The target was a putative pre-16S rRNA nuclease from Pseudomonadota.

Target sequence: MNSRSNNSPQNLLALDFGLRRIGVATGSCVTGTASPLETITAVGGEPDWTRIDHLIKEWAPDLIVLGLPYNKDGSNSEMTEVVRKFATTLKSLYPLPVEFVDERYTSVEAKTLLREQRRRGVRNKKLNKEDVDAVAAQLIAESWMNTVRLN

Starting minibinder sequence: SNLTPEEREMRARQKGRRLLHNLKAVYDKAKAGMPLAELKELVNAVIEAYGGRRAIKELIEEAKKFPSLRRLLEKLEKGMEHAEAIIRAQ

Predicted structure:
Amino acid sequence: MNSRSNNSPQNLLALDFGLRRIGVATGSCVTGTASPLETITAVGGEPDWTRIDHLIKEWAPDLIVLGLPYNKDGSNSEMTEVVRKFATTLKSLYPLPVEFVDERYTSVEAKTLLREQRRRGVRNKKLNKEDVDAVAAQLIAESWMNTVRLN
Amino acid sequence: SNLTPEEREMRARQKGRRLLHNLKAVYDKAKAGMPLAELKELVNAVIEAYGGRRAIKELIEEAKKFPSLRRLLEKLEKGMEHAEAIIRAQ
Repeated sequence: MNSRSNNSPQNLLALDFGLRRIGVATGSCVTGTASPLETITAVGGEPDWTRIDHLIKEWAPDLIVLGLPYNKDGSNSEMTEVVRKFATTLKSLYPLPVEFVDERYTSVEAKTLLREQRRRGVRNKKLNKEDVDAVAAQLIAESWMNTVRLN
Repeated sequence: SNLTPEEREMRARQKGRRLLHNLKAVYDKAKAGMPLAELKELVNAVIEAYGGRRAIKELIEEAKKFPSLRRLLEKLEKGMEHAEAIIRAQ
């Protein structure tokens, strides 16, 4: 009986969804690592579905992971409902599971990491929102993979 | 085969990108001084995921046909060999 492997995802795309920008990262369950890919800018006030489709085809993920932006106290924000609607659209378009990660602190952690790199001379470029969004997506991927490993 | 030449190329490219990601993870962890027991587990996990060292070498050679991947794959292939050499020395 081959019970150990076929229900577990091997790779994922993580998205830090926003109305203007979506940060994207890839993650490998083989190595437990993630990498930022890009930030997708909205087109006409809508997600750029053409670019999203290209990324899904390019990386062929087994799973999509979305950050859920709660209020600091854990209650739903307006943005929480927007992300759930986005997830419903993703599920309607692709035969892929869509899972969530609580992202209350991911964006702050991403800024801290990038500032730390600049302070130590590893990165000299000014932080921009696109760098933060893609790194936040990386942290979302890492959070999901860490949760699965602990369980 | 039911795949068009374009579909075969797309799948090969996808596999090459995934392999590149995994080889970079091994390289970065080895360079950062990951403990040897953990590094051994990471290397073995990558080898097993691709069906063995021979299968990885074949996939690397196929992926090198894509110019965008070739230089980095050559560097990361050496990084994988370096990680394995560290493991053997212990």

All structures and binding outcomes described here were predicted computationally, not measured.

## Mutant 1: position 29

With isoleucine in place of the binder's Lys29, predicted recognition of the target was far poorer than for the starting design. Lys29, in helix 1, had only grazed target Thr33, which did little to explain so large a loss. The mutant could not be placed reliably on the target.

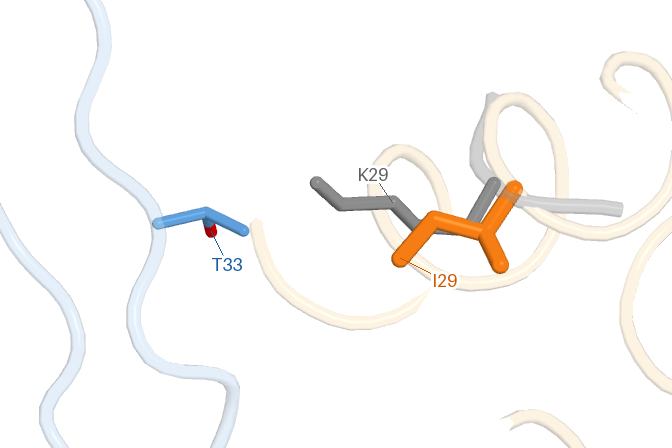
Isoleucine (orange) in place of Lys29 (gray) near target Thr33 (blue), overlaid on the earlier pose. Each close-up shows one of several predicted models, with close polar atoms joined by dashes; only those that persist from model to model count as bonds in the text.

## Mutant 2: positions 21 and 42

Asparagine in place of His21, with tyrosine in place of Leu42, gave a large loss of predicted affinity. His21 had hydrogen-bonded to Thr33 and Ser35 on a target strand, while Leu42, in helix 2, had rested against target Thr31. No dependable complex emerged, and the two changes could not be judged separately here.

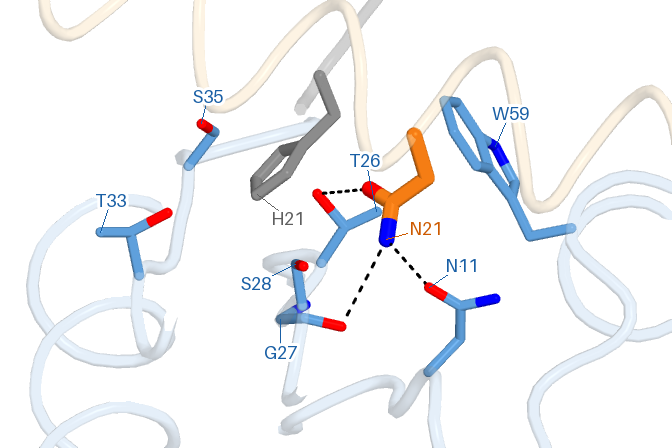
Asparagine in place of His21, with target Thr26, Thr33, Ser35 and Trp59.

## Mutant 3: positions 17 and 50

Next came lysine in place of Arg17 and histidine in place of Tyr50, which together greatly improved modelled binding. Lys17 kept arginine's salt bridge to target Glu58 and its packing against Glu58 and Trp59; neither residue at position 50 made lasting contact. Binder Gln14 gained packing on target Glu58, binder His21 exchanged hydrogen bonding to target Thr33 for packing on Thr26, and binder Arg18 lost its bond to the Trp59 backbone. These shifts did not reveal which change mattered. Both were carried forward.

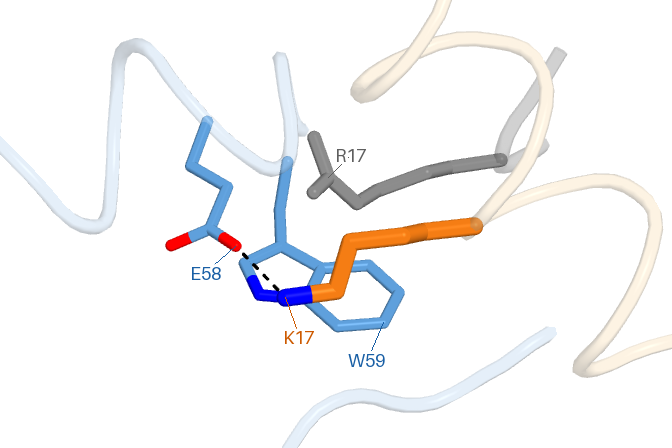
Lysine in place of Arg17, beside target Glu58 and Trp59.

## Mutant 4: positions 14 and 42

Lysine in place of Gln14, with tyrosine in place of Leu42, appeared to impair predicted binding severely relative to the best design so far. Gln14 had hydrogen-bonded to the backbone of target Lys57, and Leu42 had lain against target Thr31. Disturbing either could have been costly, but there was no reliable bound structure to inspect.

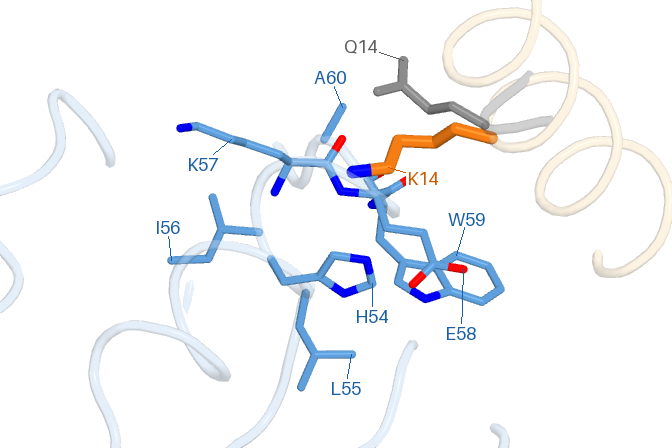
Lysine in place of Gln14, overlaid on the earlier pose near target Lys57, Glu58 and Ala60.

## Mutant 5: position 46

Checked in silico, lysine in place of Val46 looked like a major downgrade. Val46, in helix 2, had lightly brushed the target loop at Val30 and Thr31. A long, charged side chain may have fitted poorly there, although the mutant's position on the target remained uncertain.

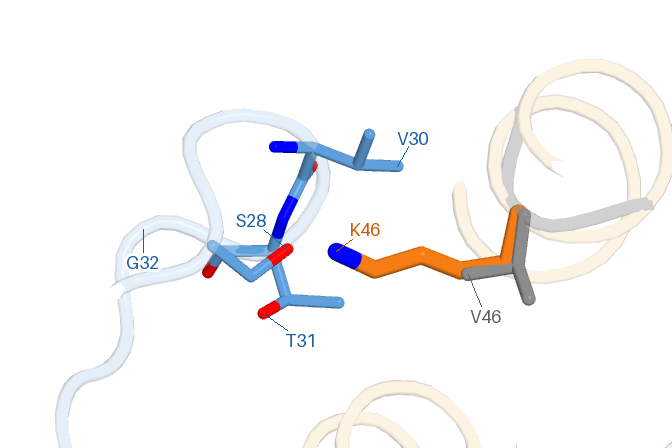
Lysine in place of Val46, overlaid on the earlier pose near target Val30 and Thr31.

## Mutant 6: position 14

In the mutant with arginine in place of Gln14, predicted recognition was poorer. Arginine still touched target Glu58 but lost the Lys57 backbone hydrogen bond and the packing on Ala60. Binder Lys17 also stopped packing against Glu58. The shorter, neutral amide seemed better matched to this end of the target helix.

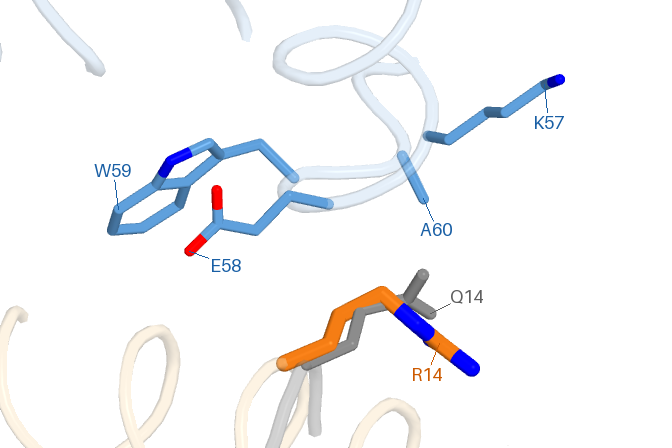
Arginine in place of Gln14, with target Lys57 through Ala60.

## Mutant 7: position 18

Valine in place of Arg18 left predicted affinity about level and was not kept. Both side chains lay against target Trp59, suggesting that arginine's length and charge added little. Binder Asn22 lost its hydrogen bond to target Thr31 without evident cost.

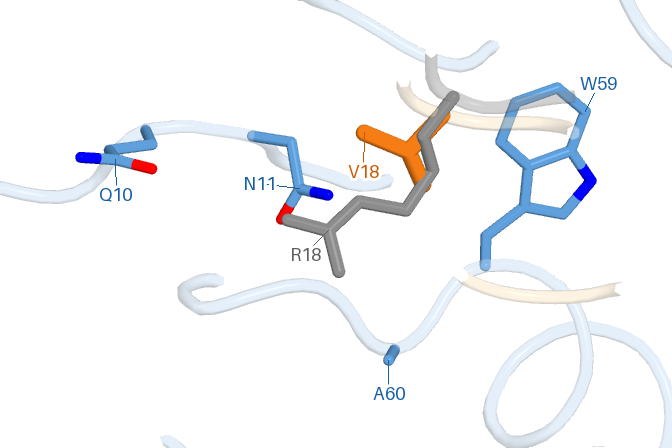
Valine in place of Arg18, with target Asn11, Trp59 and Ala60.

## Mutant 8: position 29

The next change was histidine in place of Lys29, which sharply worsened modelled binding. Lysine had skimmed target Thr31 and Thr33, and histidine skimmed only Thr33. As with isoleucine, such marginal contacts did not account for the loss.

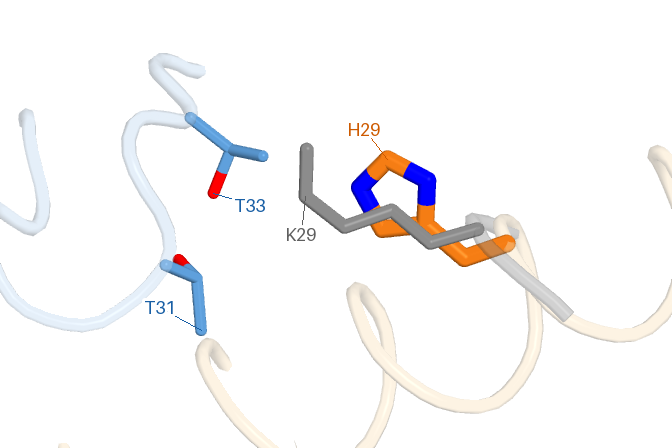
Histidine in place of Lys29, near target Thr31 and Thr33.

## Mutant 9: position 14

Histidine in place of Gln14 appeared to weaken predicted binding greatly. The ring packed against target Glu58 and Trp59 but lacked glutamine's contacts with the Lys57 backbone and Ala60, which may have contributed. Binder His21 also shifted from target Thr26 back to hydrogen bonding with Thr33.

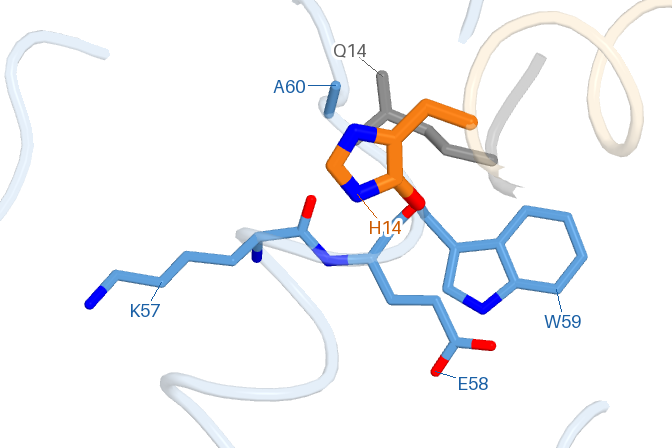
Histidine in place of Gln14, with target Lys57 through Ala60.

## Mutant 10: position 27

Assessed computationally, arginine in place of Tyr27 made little difference and was not retained. Neither side chain at this helix 1 position engaged the target steadily, consistent with its tolerance of a very different chemistry.

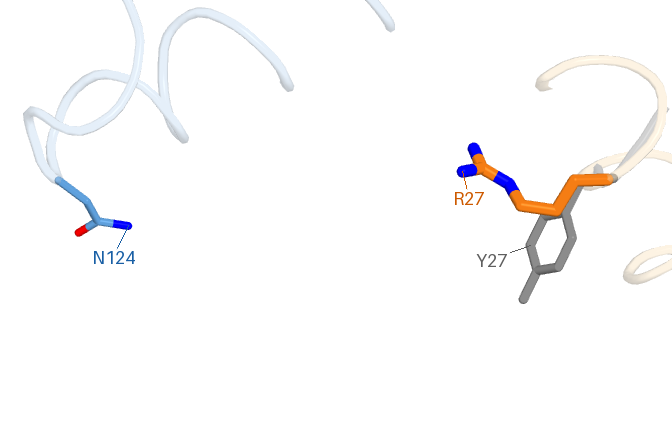
Arginine in place of Tyr27, with target Asn124.

## Mutant 11: position 21

With asparagine in place of His21 as the only change, predicted recognition was far poorer. Histidine had packed against target Thr26 and hydrogen-bonded to Ser35, whereas asparagine met only Trp59, perhaps being too small to span those strand residues. Binder Asn22 also lost its bond to target Thr31.

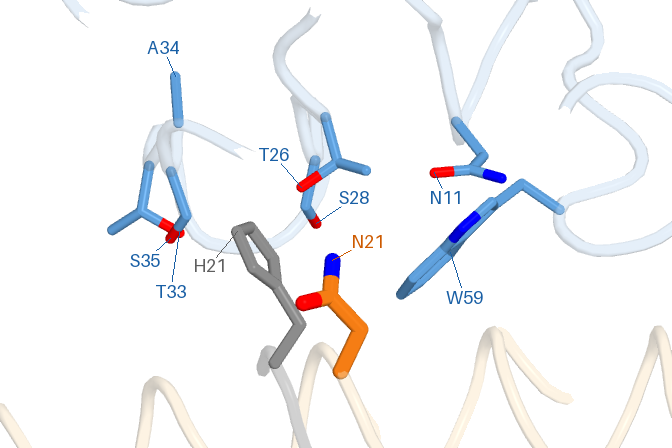
Asparagine in place of His21, near target Thr26, Ser35 and Trp59.

## Mutant 12: position 21

Leucine in place of His21 gave a loss of predicted affinity. It preserved packing on target Thr26 and added Trp59, but its nonpolar side chain could not bond to Ser35. Binder Asn22 again lost its Thr31 bond. The retained packing may explain why leucine fared less badly than asparagine.

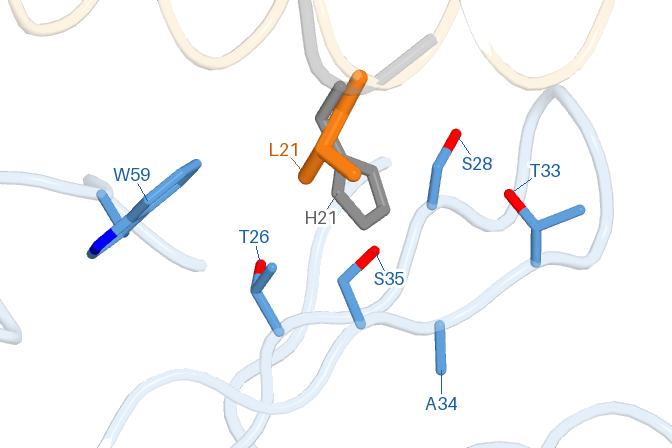
Leucine in place of His21, near target Thr26, Ser35 and Trp59.

## Mutant 13: position 21

Then came arginine in place of His21, which worsened modelled binding. It hydrogen-bonded to target Asn11 and Thr26 and lay against Thr26, Ser28 and Trp59, but the Ser35 bond disappeared, as did binder Asn22's bond to Thr31. Broader contact apparently did not substitute for the fit of a compact polar ring.

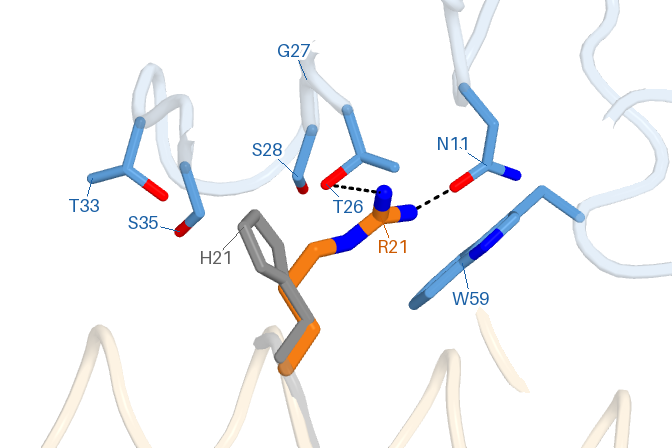
Arginine in place of His21, with target Asn11, Thr26, Ser28 and Trp59.

## Mutant 14: position 18

Tryptophan in place of Arg18 appeared to improve predicted binding. Where arginine had packed only against target Trp59, tryptophan also covered the strand residues Asn11, Thr26 and Gly27 and hydrogen-bonded to the Trp59 backbone. The indole probably suited this site by combining a broad, flat face with a hydrogen-bond donor.

Binder His21 traded its bond to target Ser35 for one to Thr26 and gained packing on Gly27, while binder Gln14 stopped packing on Glu58. This mutant became the best design so far.

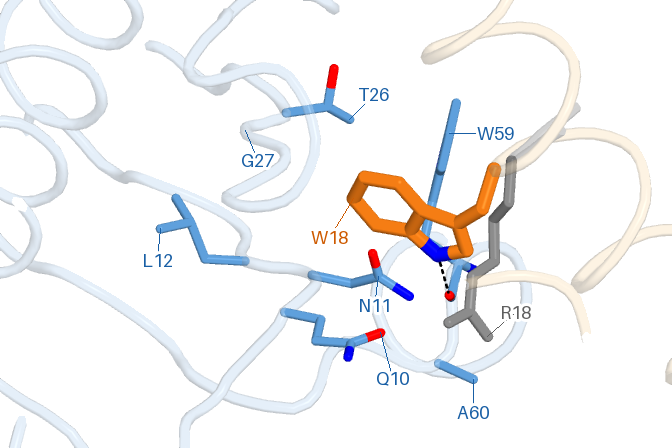
Tryptophan in place of Arg18, with target Asn11, Thr26, Gly27 and Trp59.

## Mutant 15: positions 13 and 14

Checked in silico, alanine in place of Arg13 with tyrosine in place of Gln14 looked roughly neutral, and neither was kept. Alanine gave up only a glancing contact with target Glu58. Tyrosine lost the Lys57 backbone bond but packed against target Trp59 and Ala60. That bond thus seemed dispensable in this setting, possibly because tyrosine, unlike arginine or histidine earlier, preserved contact with Ala60.

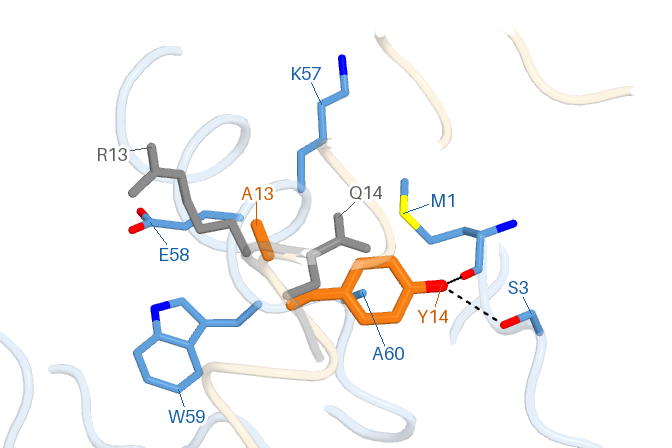
Tyrosine in place of Gln14 and alanine in place of Arg13, with target Lys57 through Ala60.

## Mutant 16: positions 18 and 46

With arginine in place of Trp18 and isoleucine in place of Val46, predicted recognition was poorer. Of tryptophan's target partners, arginine kept only Asn11, while Ile46 settled against target Thr31. Binder His21 switched its bond from Thr26 back to Ser35, and binder Asn22 lost its Thr31 bond. Given mutant 14, removing tryptophan was the likely cause; isoleucine was not tested alone.

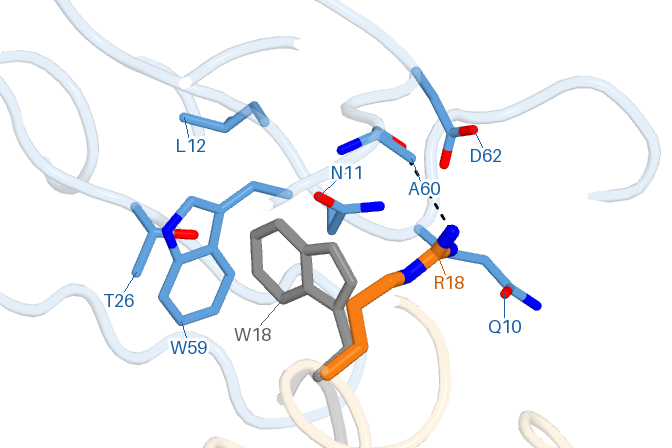
Arginine in place of Trp18, with target Asn11, Thr26 and Trp59.

## Mutant 17: positions 10 and 45

Aspartate in place of Met10, with tyrosine in place of Ala45, gave approximate parity in predicted affinity, and neither was retained. Aspartate lost a faint contact with target Lys57, while binder Tyr45 and Asn22 gained packing on target Val30. The changes may have been individually neutral or may have offset each other.

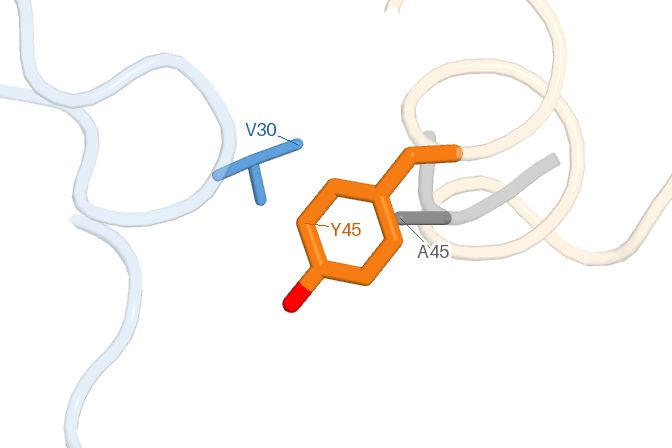
Tyrosine in place of Ala45, beside target Val30.

## The best design and what the predictions favored

Mutant 14 was the best overall, with far better predicted binding than the start and a confidently modelled interface. It carried lysine in place of Arg17, tryptophan in place of Arg18 and histidine in place of Tyr50.

Final sequence: SNLTPEEREMRARQKGKWLLHNLKAVYDKAKAGMPLAELKELVNAVIEAHGGRRAIKELIEEAKKFPSLRRLLEKLEKGMEHAEAIIRAQ

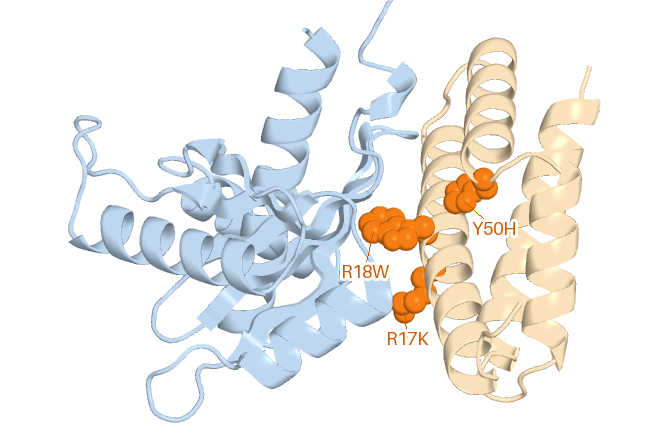
The final complex, with the target pale blue, the binder pale orange and side chains that differ from the start as orange spheres.

The predictions favored an interface carried mainly by binder helix 1. Position 18 did best with a large aromatic hydrogen-bond donor bridging target Trp59 and the strands. Position 21 favored histidine's compact polar ring against target Thr26. Position 14 suited glutamine, or tyrosine in a paired change, reaching target Ala60. Position 17 supplied a positive charge to target Glu58, although lysine's benefit was never separated from that of His50.

Binder Asn22 hydrogen-bonded to target Ser28 and Thr31, while the binder's nonpolar Ala25, Leu42 and Ala49 covered the patch formed by target Val30, Thr31 and Thr33. None of these binder residues was varied alone.

The predictions disfavored asparagine, leucine or arginine at binder position 21, arginine or histidine at 14, lysine at 46, and both mutants containing tyrosine at 42. They also favored keeping Lys29 over isoleucine or histidine, despite its slight contact with the target.